The target is a bacterial transcription factor zinc-finger domain-containing protein, or possibly one domain of it.

Target sequence: MSAHLCPVCRYPELAEPPRTDAGPSYEVCPSCGFEFGVTDDDLGIPESEWRRRWLAEGARWQSSSPAPPGWDGAAQALG

Starting minibinder sequence: SRAVERLVEELLREIARRPGGEAVVAVVRRLRRHQRRHRAEVPEGDREAKRELLRLFVRRLARILRKNFGEEDLAPFFRIAERILRA

Predicted complex (target, then binder):
């Protein structure tokens, strides 16, 4: 299974492509909390706006699962 | 409920019979997993919250179906979706 890059925060280990021709993944990025198919399609929040908000709030790990060792959200976002 | 789960399985079988249907089944199964996760977080006695989650599920499902199928294909799917809401 290929890992997939989050287009919002650049987290590199999404389990599914965020979106295919058939539809969104409905995966929640554990890093930034963007939910593909919900945050965009239902709530109307663009990826760039969610990224801006997430960065402004400190680029914090959003999942209740532990962040990977050494994870740094600001560094991840810059690539 | 078991009635909703049975109806969702009926829907998945109908989708799978169509050309390209397996990709759509995969999206619906991910939506279903998403729905189950959120439902497990609702307090047992909060019937209105459970009902609202079901309405959201059906709305999202309808969006997936409209994206992937022509209008003449949609009627059987929407009949099942209406049964889900009433179940």
């Amino acid at each position: 299974m290929s890992a997939h890059l989050c287009p919002v925060c650049r987290y590199p280990e999404l389990a599914e492509p965020p979106r295919t021709d058939a539809g969104p993944s409905y995966e929640v990025c554990p890093s930034c909390g963007f939910e593909f198919g919900v945050t965009d399609d239902d709530l109307g929040i663009p990826e760039s706006e969610w990224r801006r908000r997430w960065l402004a709030e400190g680029a914090r790990w959003q999942s209740s699962s532990p962040a990977p060792p050494g994870w740094d959200g600001a560094a991840q976002a810059l690539g | 409920s078991r009635a909703v789960e049975r109806l969702v399985e009926e829907l998945l079988r109908e989708i799978a019979r169509r050309p390209g249907g397996e990709a759509v089944v995969a999206v619906v199964r991910r939506l279903r997993r998403h729905q189950r996760r959120h439902r497990a977080e609702v307090p047992e006695g909060d019937r209105e919250a459970k009902r609202e989650l079901l309405r959201l599920f059906v709305r999202r499902l309808a969006r997936i179906l409209r994206k992937n199928f022509g209008e003449e294909d949609l009627a059987p799917f929407f009949r099942i979706a209406e049964r889900i809401l009433r179940a």

Nothing here is measured in a lab: every structure and every effect is a computational prediction.

The first design, with the binder mutations p.Ala23Met/p.Arg30Met/p.Arg60Ala, ranks far worse than the starting sequence, which remains the incumbent. Binder Arg30 and Arg60 originally form salt bridges with target Glu16 and Asp42 respectively, while binder Ala23 grazes target Ala22. The mutant cannot be placed reliably on the target. Losing two charge pairs is a plausible cause, though added bulk at position 23 may contribute.

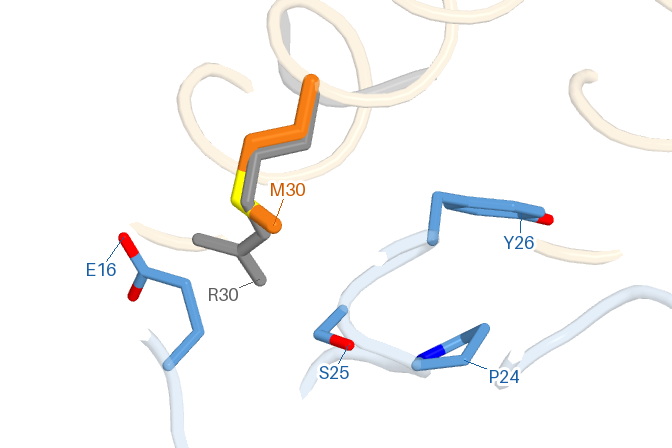
Binder p.Arg30Met overlaid on the earlier pose, with the old side chain gray, the new one orange, and target Glu16, Pro24, Ser25 and Tyr26 blue. These views use one predicted model apiece and draw its polar contacts as dashes; only those that persist from model to model count as bonds in the text.

With p.Glu48Ala, predicted binding is improved, and this design becomes the incumbent. Neither glutamate nor alanine at this helix 3 position makes a lasting contact with the target, so the contacts do not explain the gain.

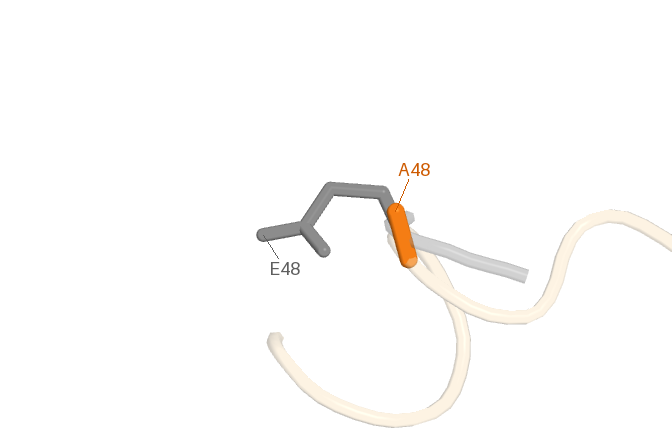
Binder p.Glu48Ala, with no target residue near enough to draw.

The p.Ala23Phe design is predicted to bind much more weakly. The alanine, in helix 2, only brushes target Ala22, yet with phenylalanine no dependable binding mode emerges. There may be too little room for an aromatic ring beside this target loop.

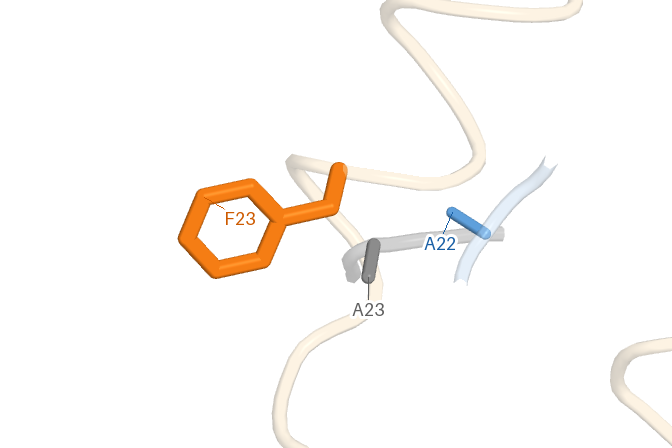
Binder p.Ala23Phe beside target Ala22.

Introducing p.Arg60Asp in helix 3 reduces predicted binding. The salt bridge to target Asp42 gives way to two neighboring negative charges, which probably repel. Binder Arg63 also stops resting against target Asp41, and binder Lys67 ends up near the like-charged target Arg19.

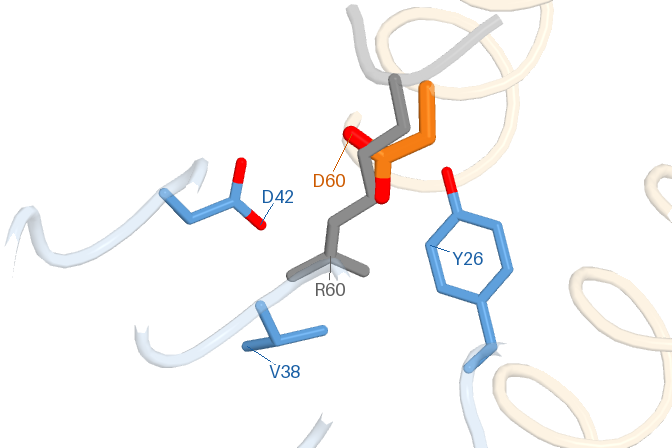
Binder p.Arg60Asp with target Tyr26, Val38 and Asp42.

The p.Leu31Val design ranks far worse. Leucine in helix 2 lies against target Tyr26, whereas the mutant's position on the target is uncertain. Valine is also hydrophobic, but it is shorter and less suited to a helix, so it may fail to reach the ring.

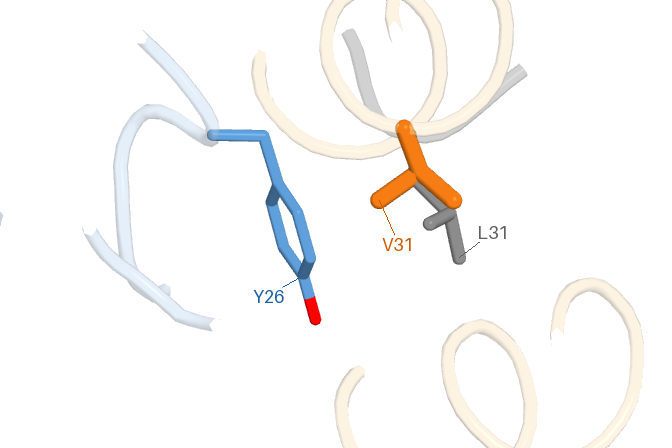
Binder p.Leu31Val next to target Tyr26.

For p.Arg63Tyr/p.Lys67Arg/p.Asn68Tyr, predicted binding is greatly reduced. In the incumbent's helix 3, Arg63 touches target Asp41 and pairs with target Asp42, Lys67 lies along target Ala22 and Gly23, and Asn68 hydrogen-bonds to the backbone of target Ala22. The mutant yields no trustworthy complex. Lost charge and crowding by the tyrosines are both possible reasons.

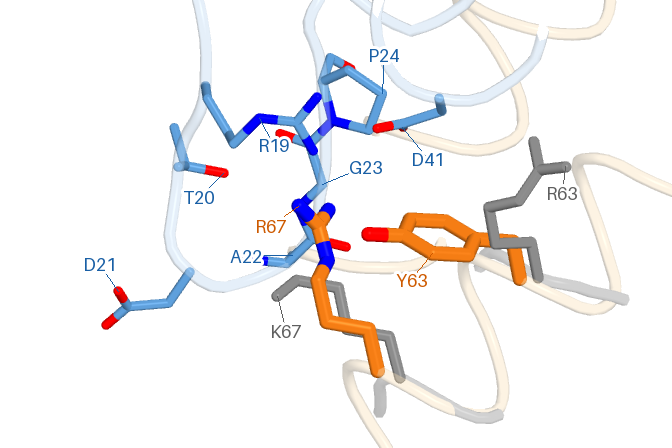
Binder p.Arg63Tyr/p.Lys67Arg overlaid on the earlier pose, with target Arg19 through Pro24 and Asp41.

The combination p.Val24Leu/p.Arg63Lys/p.Asn68Asp ranks far worse. Its placement is unreliable, so only the old contacts offer clues. Lysine keeps the charge that pairs with target Asp42, but aspartate lacks the amide with which binder Asn68 may donate its hydrogen bond to target Ala22. Leucine also adds bulk where binder Val24 skims that same alanine.

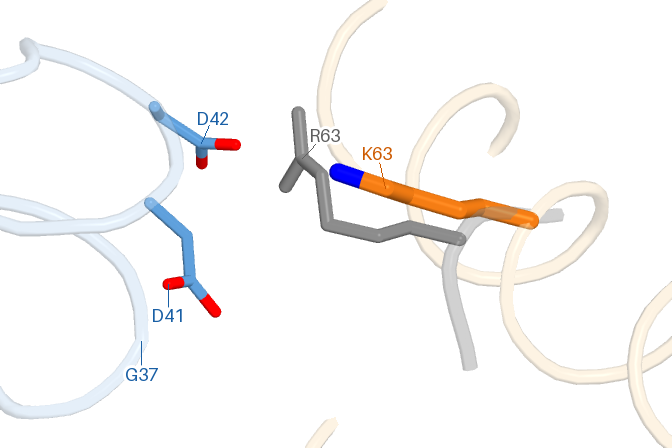
Binder p.Arg63Lys with target Gly37, Asp41 and Asp42.

The p.Arg32Val/p.His38Lys design is predicted to bind more tightly, and both helix 2 mutations are carried forward. Binder His38 scarcely reaches target Glu35, while the longer, positively charged lysine forms a salt bridge with it. Position 32 has no persistent target contact before or after. The new bridge is the likelier explanation, although neither mutation is tested alone.

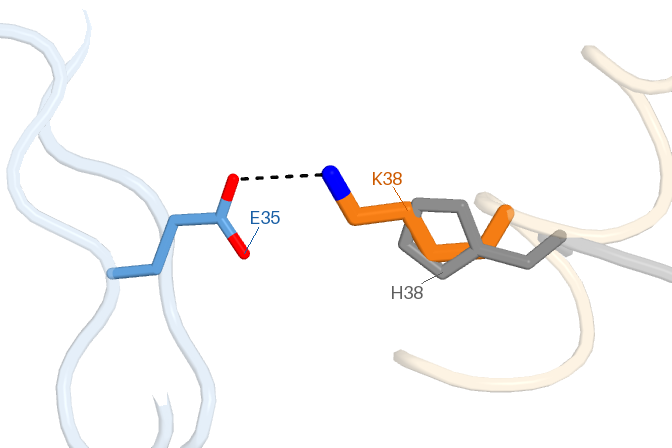
Binder p.His38Lys beside target Glu35.

With p.Ala23Trp/p.Val27Phe, the design ranks far worse. Binder Val27 normally fits against target Ala22 and Gly23, with binder Ala23 at the edge of that patch. The double mutant has no well-defined place on the target. Crowding would agree with the p.Ala23Phe result, but the share due to position 27 is unknown.

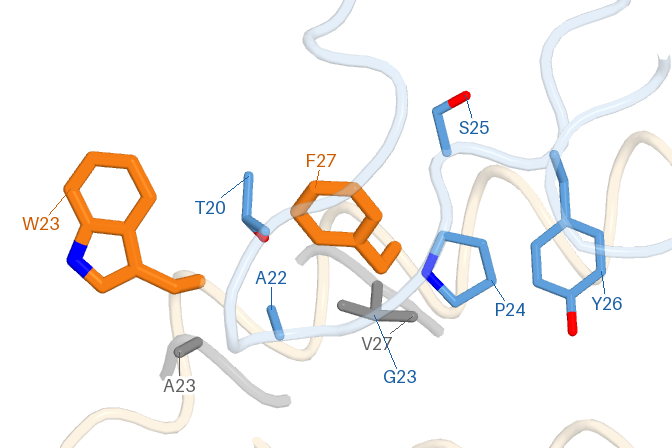
Binder p.Ala23Trp/p.Val27Phe with target Thr20 and Ala22 through Tyr26.

The pair p.Leu31Gln/p.Lys67Arg is predicted to bind much more weakly. Binder Gln31 still meets target Tyr26. Binder Arg67 hydrogen-bonds to the backbone of target Thr20 and Asp21 and rests on target Gly23, a loop that this incumbent's lysine touches only lightly. The extra bonds do not rescue the design, perhaps because a polar amide is a poor substitute for leucine against an aromatic ring, though the arginine may carry its own cost.

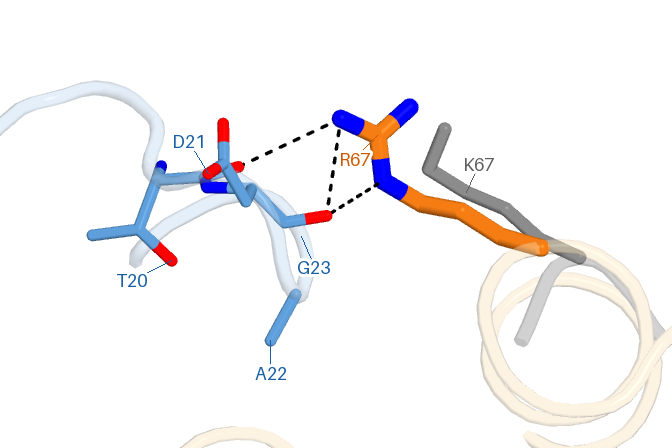
Binder p.Lys67Arg with target Thr20, Asp21, Ala22 and Gly23.

After p.Glu72Arg, predicted binding is essentially unchanged, and the incumbent stays. Neither side chain at this helix 4 position engages the target consistently, which probably explains why the charge reversal is tolerated.

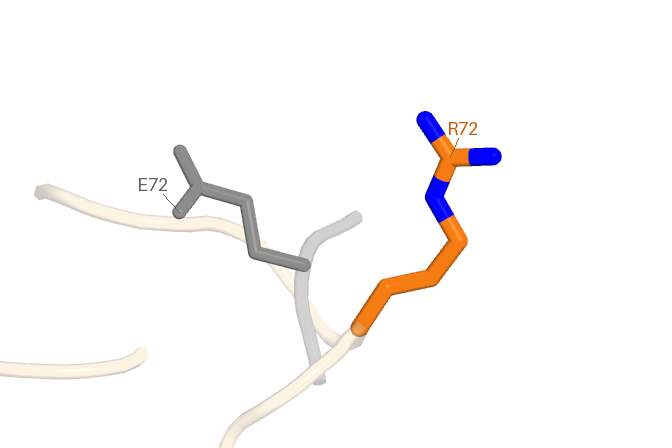
Binder p.Glu72Arg, with no target residue within drawing range.

The p.Ala23Asp design ranks about the same and is not kept. Like alanine, aspartate makes only glancing contact with target Ala22. Set beside phenylalanine, and the combinations containing methionine or tryptophan, this suggests that size matters more than polarity at position 23.

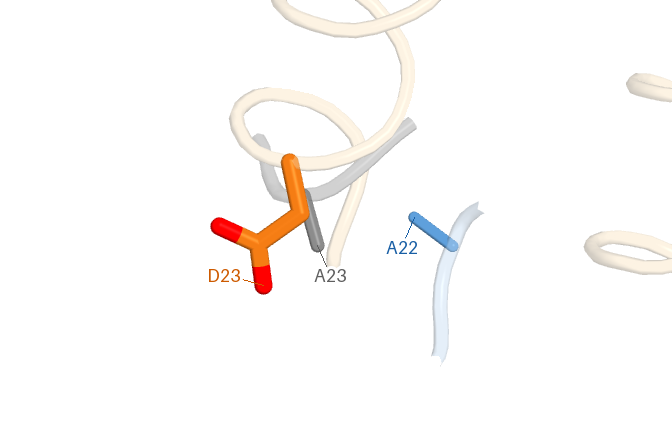
Binder p.Ala23Asp beside target Ala22.

With p.Arg30Gln/p.His34Ile/p.Arg60Trp, predicted binding is sharply reduced. The incumbent's Arg30 and Arg60 pair with target Glu16 and Asp42, and its His34 and Arg60 both lean on target Tyr26. No reliable arrangement is found for the mutant. Neutral replacements cannot keep either salt bridge, and the fit around the tyrosine may suffer too.

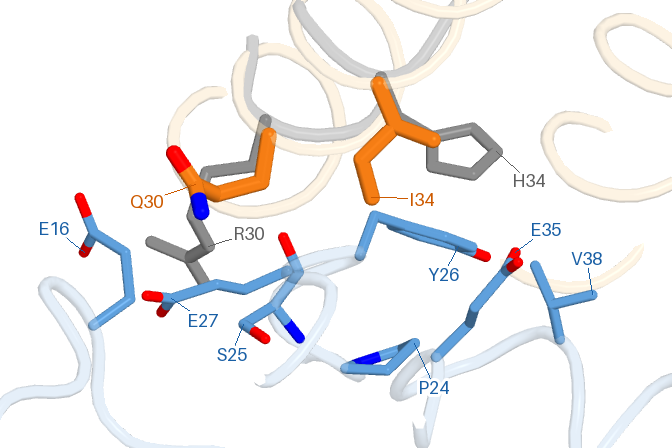
Binder p.Arg30Gln/p.His34Ile overlaid on the earlier pose, with target Glu16, Pro24 through Glu27, Glu35 and Val38.

The p.Arg39Leu/p.Glu44Pro/p.Arg59Met design ranks better and becomes the incumbent. Position 39 in helix 2 and position 44 in a loop have no stable target contact in either form, and position 59 in helix 3 remains marginal to target Asp42. Elsewhere, binder Lys67 settles against target Gly23. These contacts explain little; an indirect effect on the binder's shape is possible, and no single mutation can be credited.

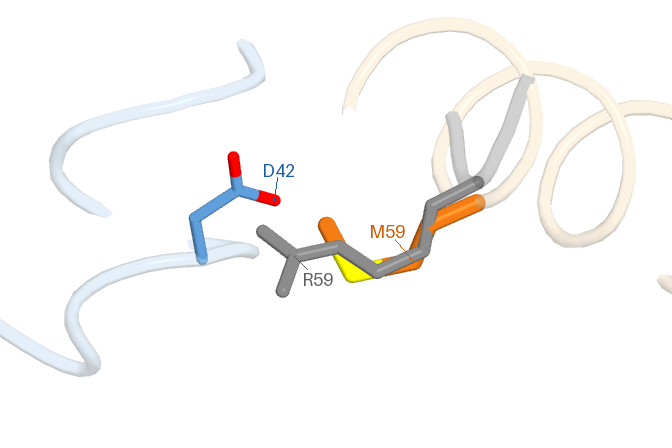
Binder p.Arg59Met near target Asp42.

Next, p.Lys67Gln/p.Asn68Met is predicted to bind far more weakly. Both original residues sit against target Ala22, with the lysine also covering target Gly23, and the mutant complex is too uncertain to interpret. Methionine cannot reproduce an asparagine side chain's hydrogen bond to the target backbone, and glutamine may cover the loop less well.

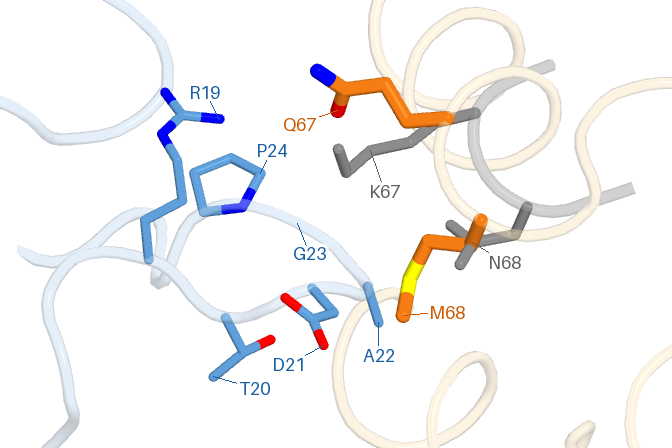
Binder p.Lys67Gln/p.Asn68Met overlaid on the earlier pose, with target Arg19 through Pro24.

The design carrying p.Ala26Arg/p.Val27Asn/p.Arg33Lys ranks far worse. Binder Asn27 keeps valine's contacts with target Ala22 and Gly23 and adds a hydrogen bond to the backbone of target Pro24. Binder position 26 stays without a regular partner, position 33 loses a faint contact with target Glu16, and binder Arg63 comes away from target Asp41. Burying a polar group at position 27 may cost more than the new bond returns.

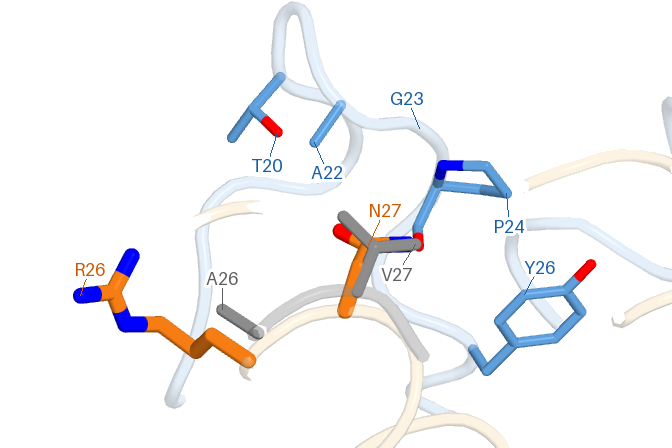
Binder p.Ala26Arg/p.Val27Asn with target Thr20, Ala22, Gly23, Pro24 and Tyr26.

For p.Val27Ala/p.Lys67Pro/p.Ala81Leu, predicted binding is greatly reduced. Binder Val27 and Lys67 both cover target Ala22 and Gly23, while binder Ala81 in helix 4 has no sustained contact. The mutant cannot be positioned with confidence. Alanine probably leaves a gap against the loop, and proline may distort helix 3.

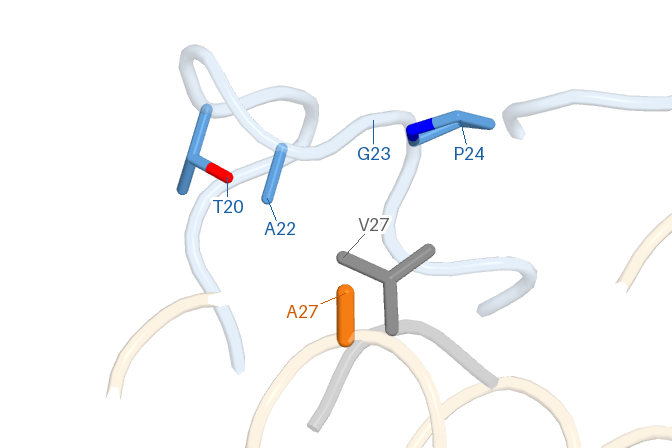
Binder p.Val27Ala with target Thr20, Ala22, Gly23 and Pro24.

The p.Lys38Tyr/p.Leu39Glu/p.Glu82Ala design ranks worse. Binder Tyr38 touches and hydrogen-bonds to target Glu35 in place of the lysine's salt bridge, while positions 39 and 82 remain uninvolved. Binder Arg30 gains a hydrogen bond to the backbone of target Ser25, and binder Arg37 loses one to that of target Tyr26. The result fits a preference for positive charge at position 38, without isolating it.

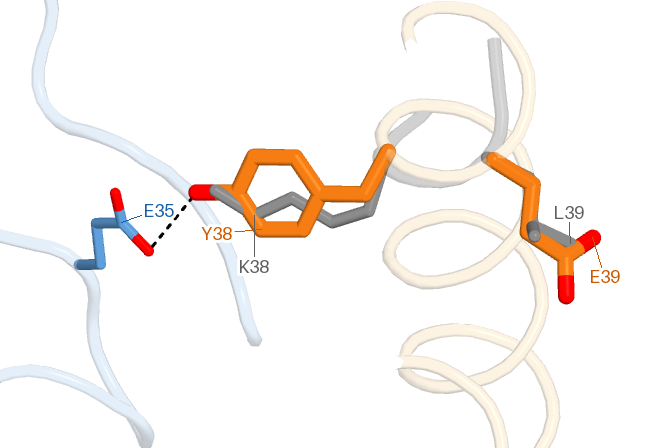
Binder p.Lys38Tyr/p.Leu39Glu with target Glu35.

The best design overall carries p.Arg32Val/p.His38Lys/p.Arg39Leu/p.Glu44Pro/p.Glu48Ala/p.Arg59Met. It ranks far better than the start, and its interface is predicted with confidence.

Final sequence: SRAVERLVEELLREIARRPGGEAVVAVVRRLVRHQRRKLAEVPPGDRAAKRELLRLFVMRLARILRKNFGEEDLAPFFRIAERILRA

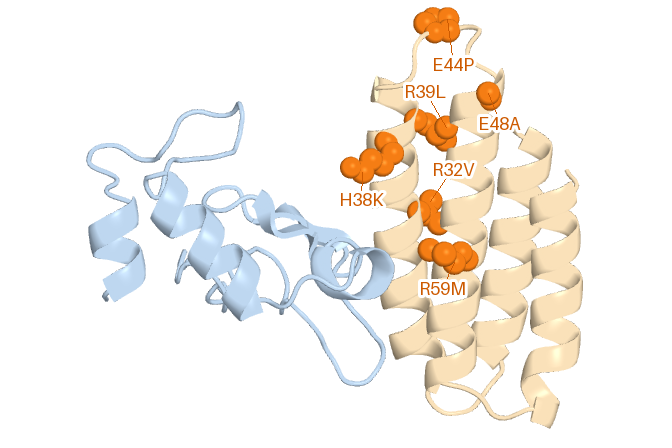
The whole final complex, with the target pale blue, the binder pale orange, and side chains that differ from the start as orange spheres.

Against this target, the predictions favor a binder whose helices 2 and 3 combine closely fitted hydrophobic residues with positive charges. Target Tyr26 is met by binder Leu31, Ile64, His34 and Arg60, with leucine preferred to valine at position 31. The target's Ala22 and Gly23 loop appears to suit a compact nonpolar Val27, the long chain of Lys67 and a backbone hydrogen bond from Asn68. The target's acids call for basic partners: binder Arg30 for target Glu16, binder Lys38 for target Glu35, and binder Arg60 and Arg63 for target Asp42. Binder His34 and Arg37 add hydrogen bonds to target Glu35 and the backbone of target Tyr26, respectively.

In the binder, the predictions disfavor a large ring at position 23, a shorter side chain at 31 and an acid at 60. On the less direct evidence of combined mutations, they also disfavor polar residues at 27 or 31, resizing Val27, removing salt bridges and replacing Lys67 or Asn68. An added hydrogen bond does not guarantee a better rank. Every predicted gain comes from positions with little or no previous target contact, which favors preserving the central contacts and varying the residues around and beyond them.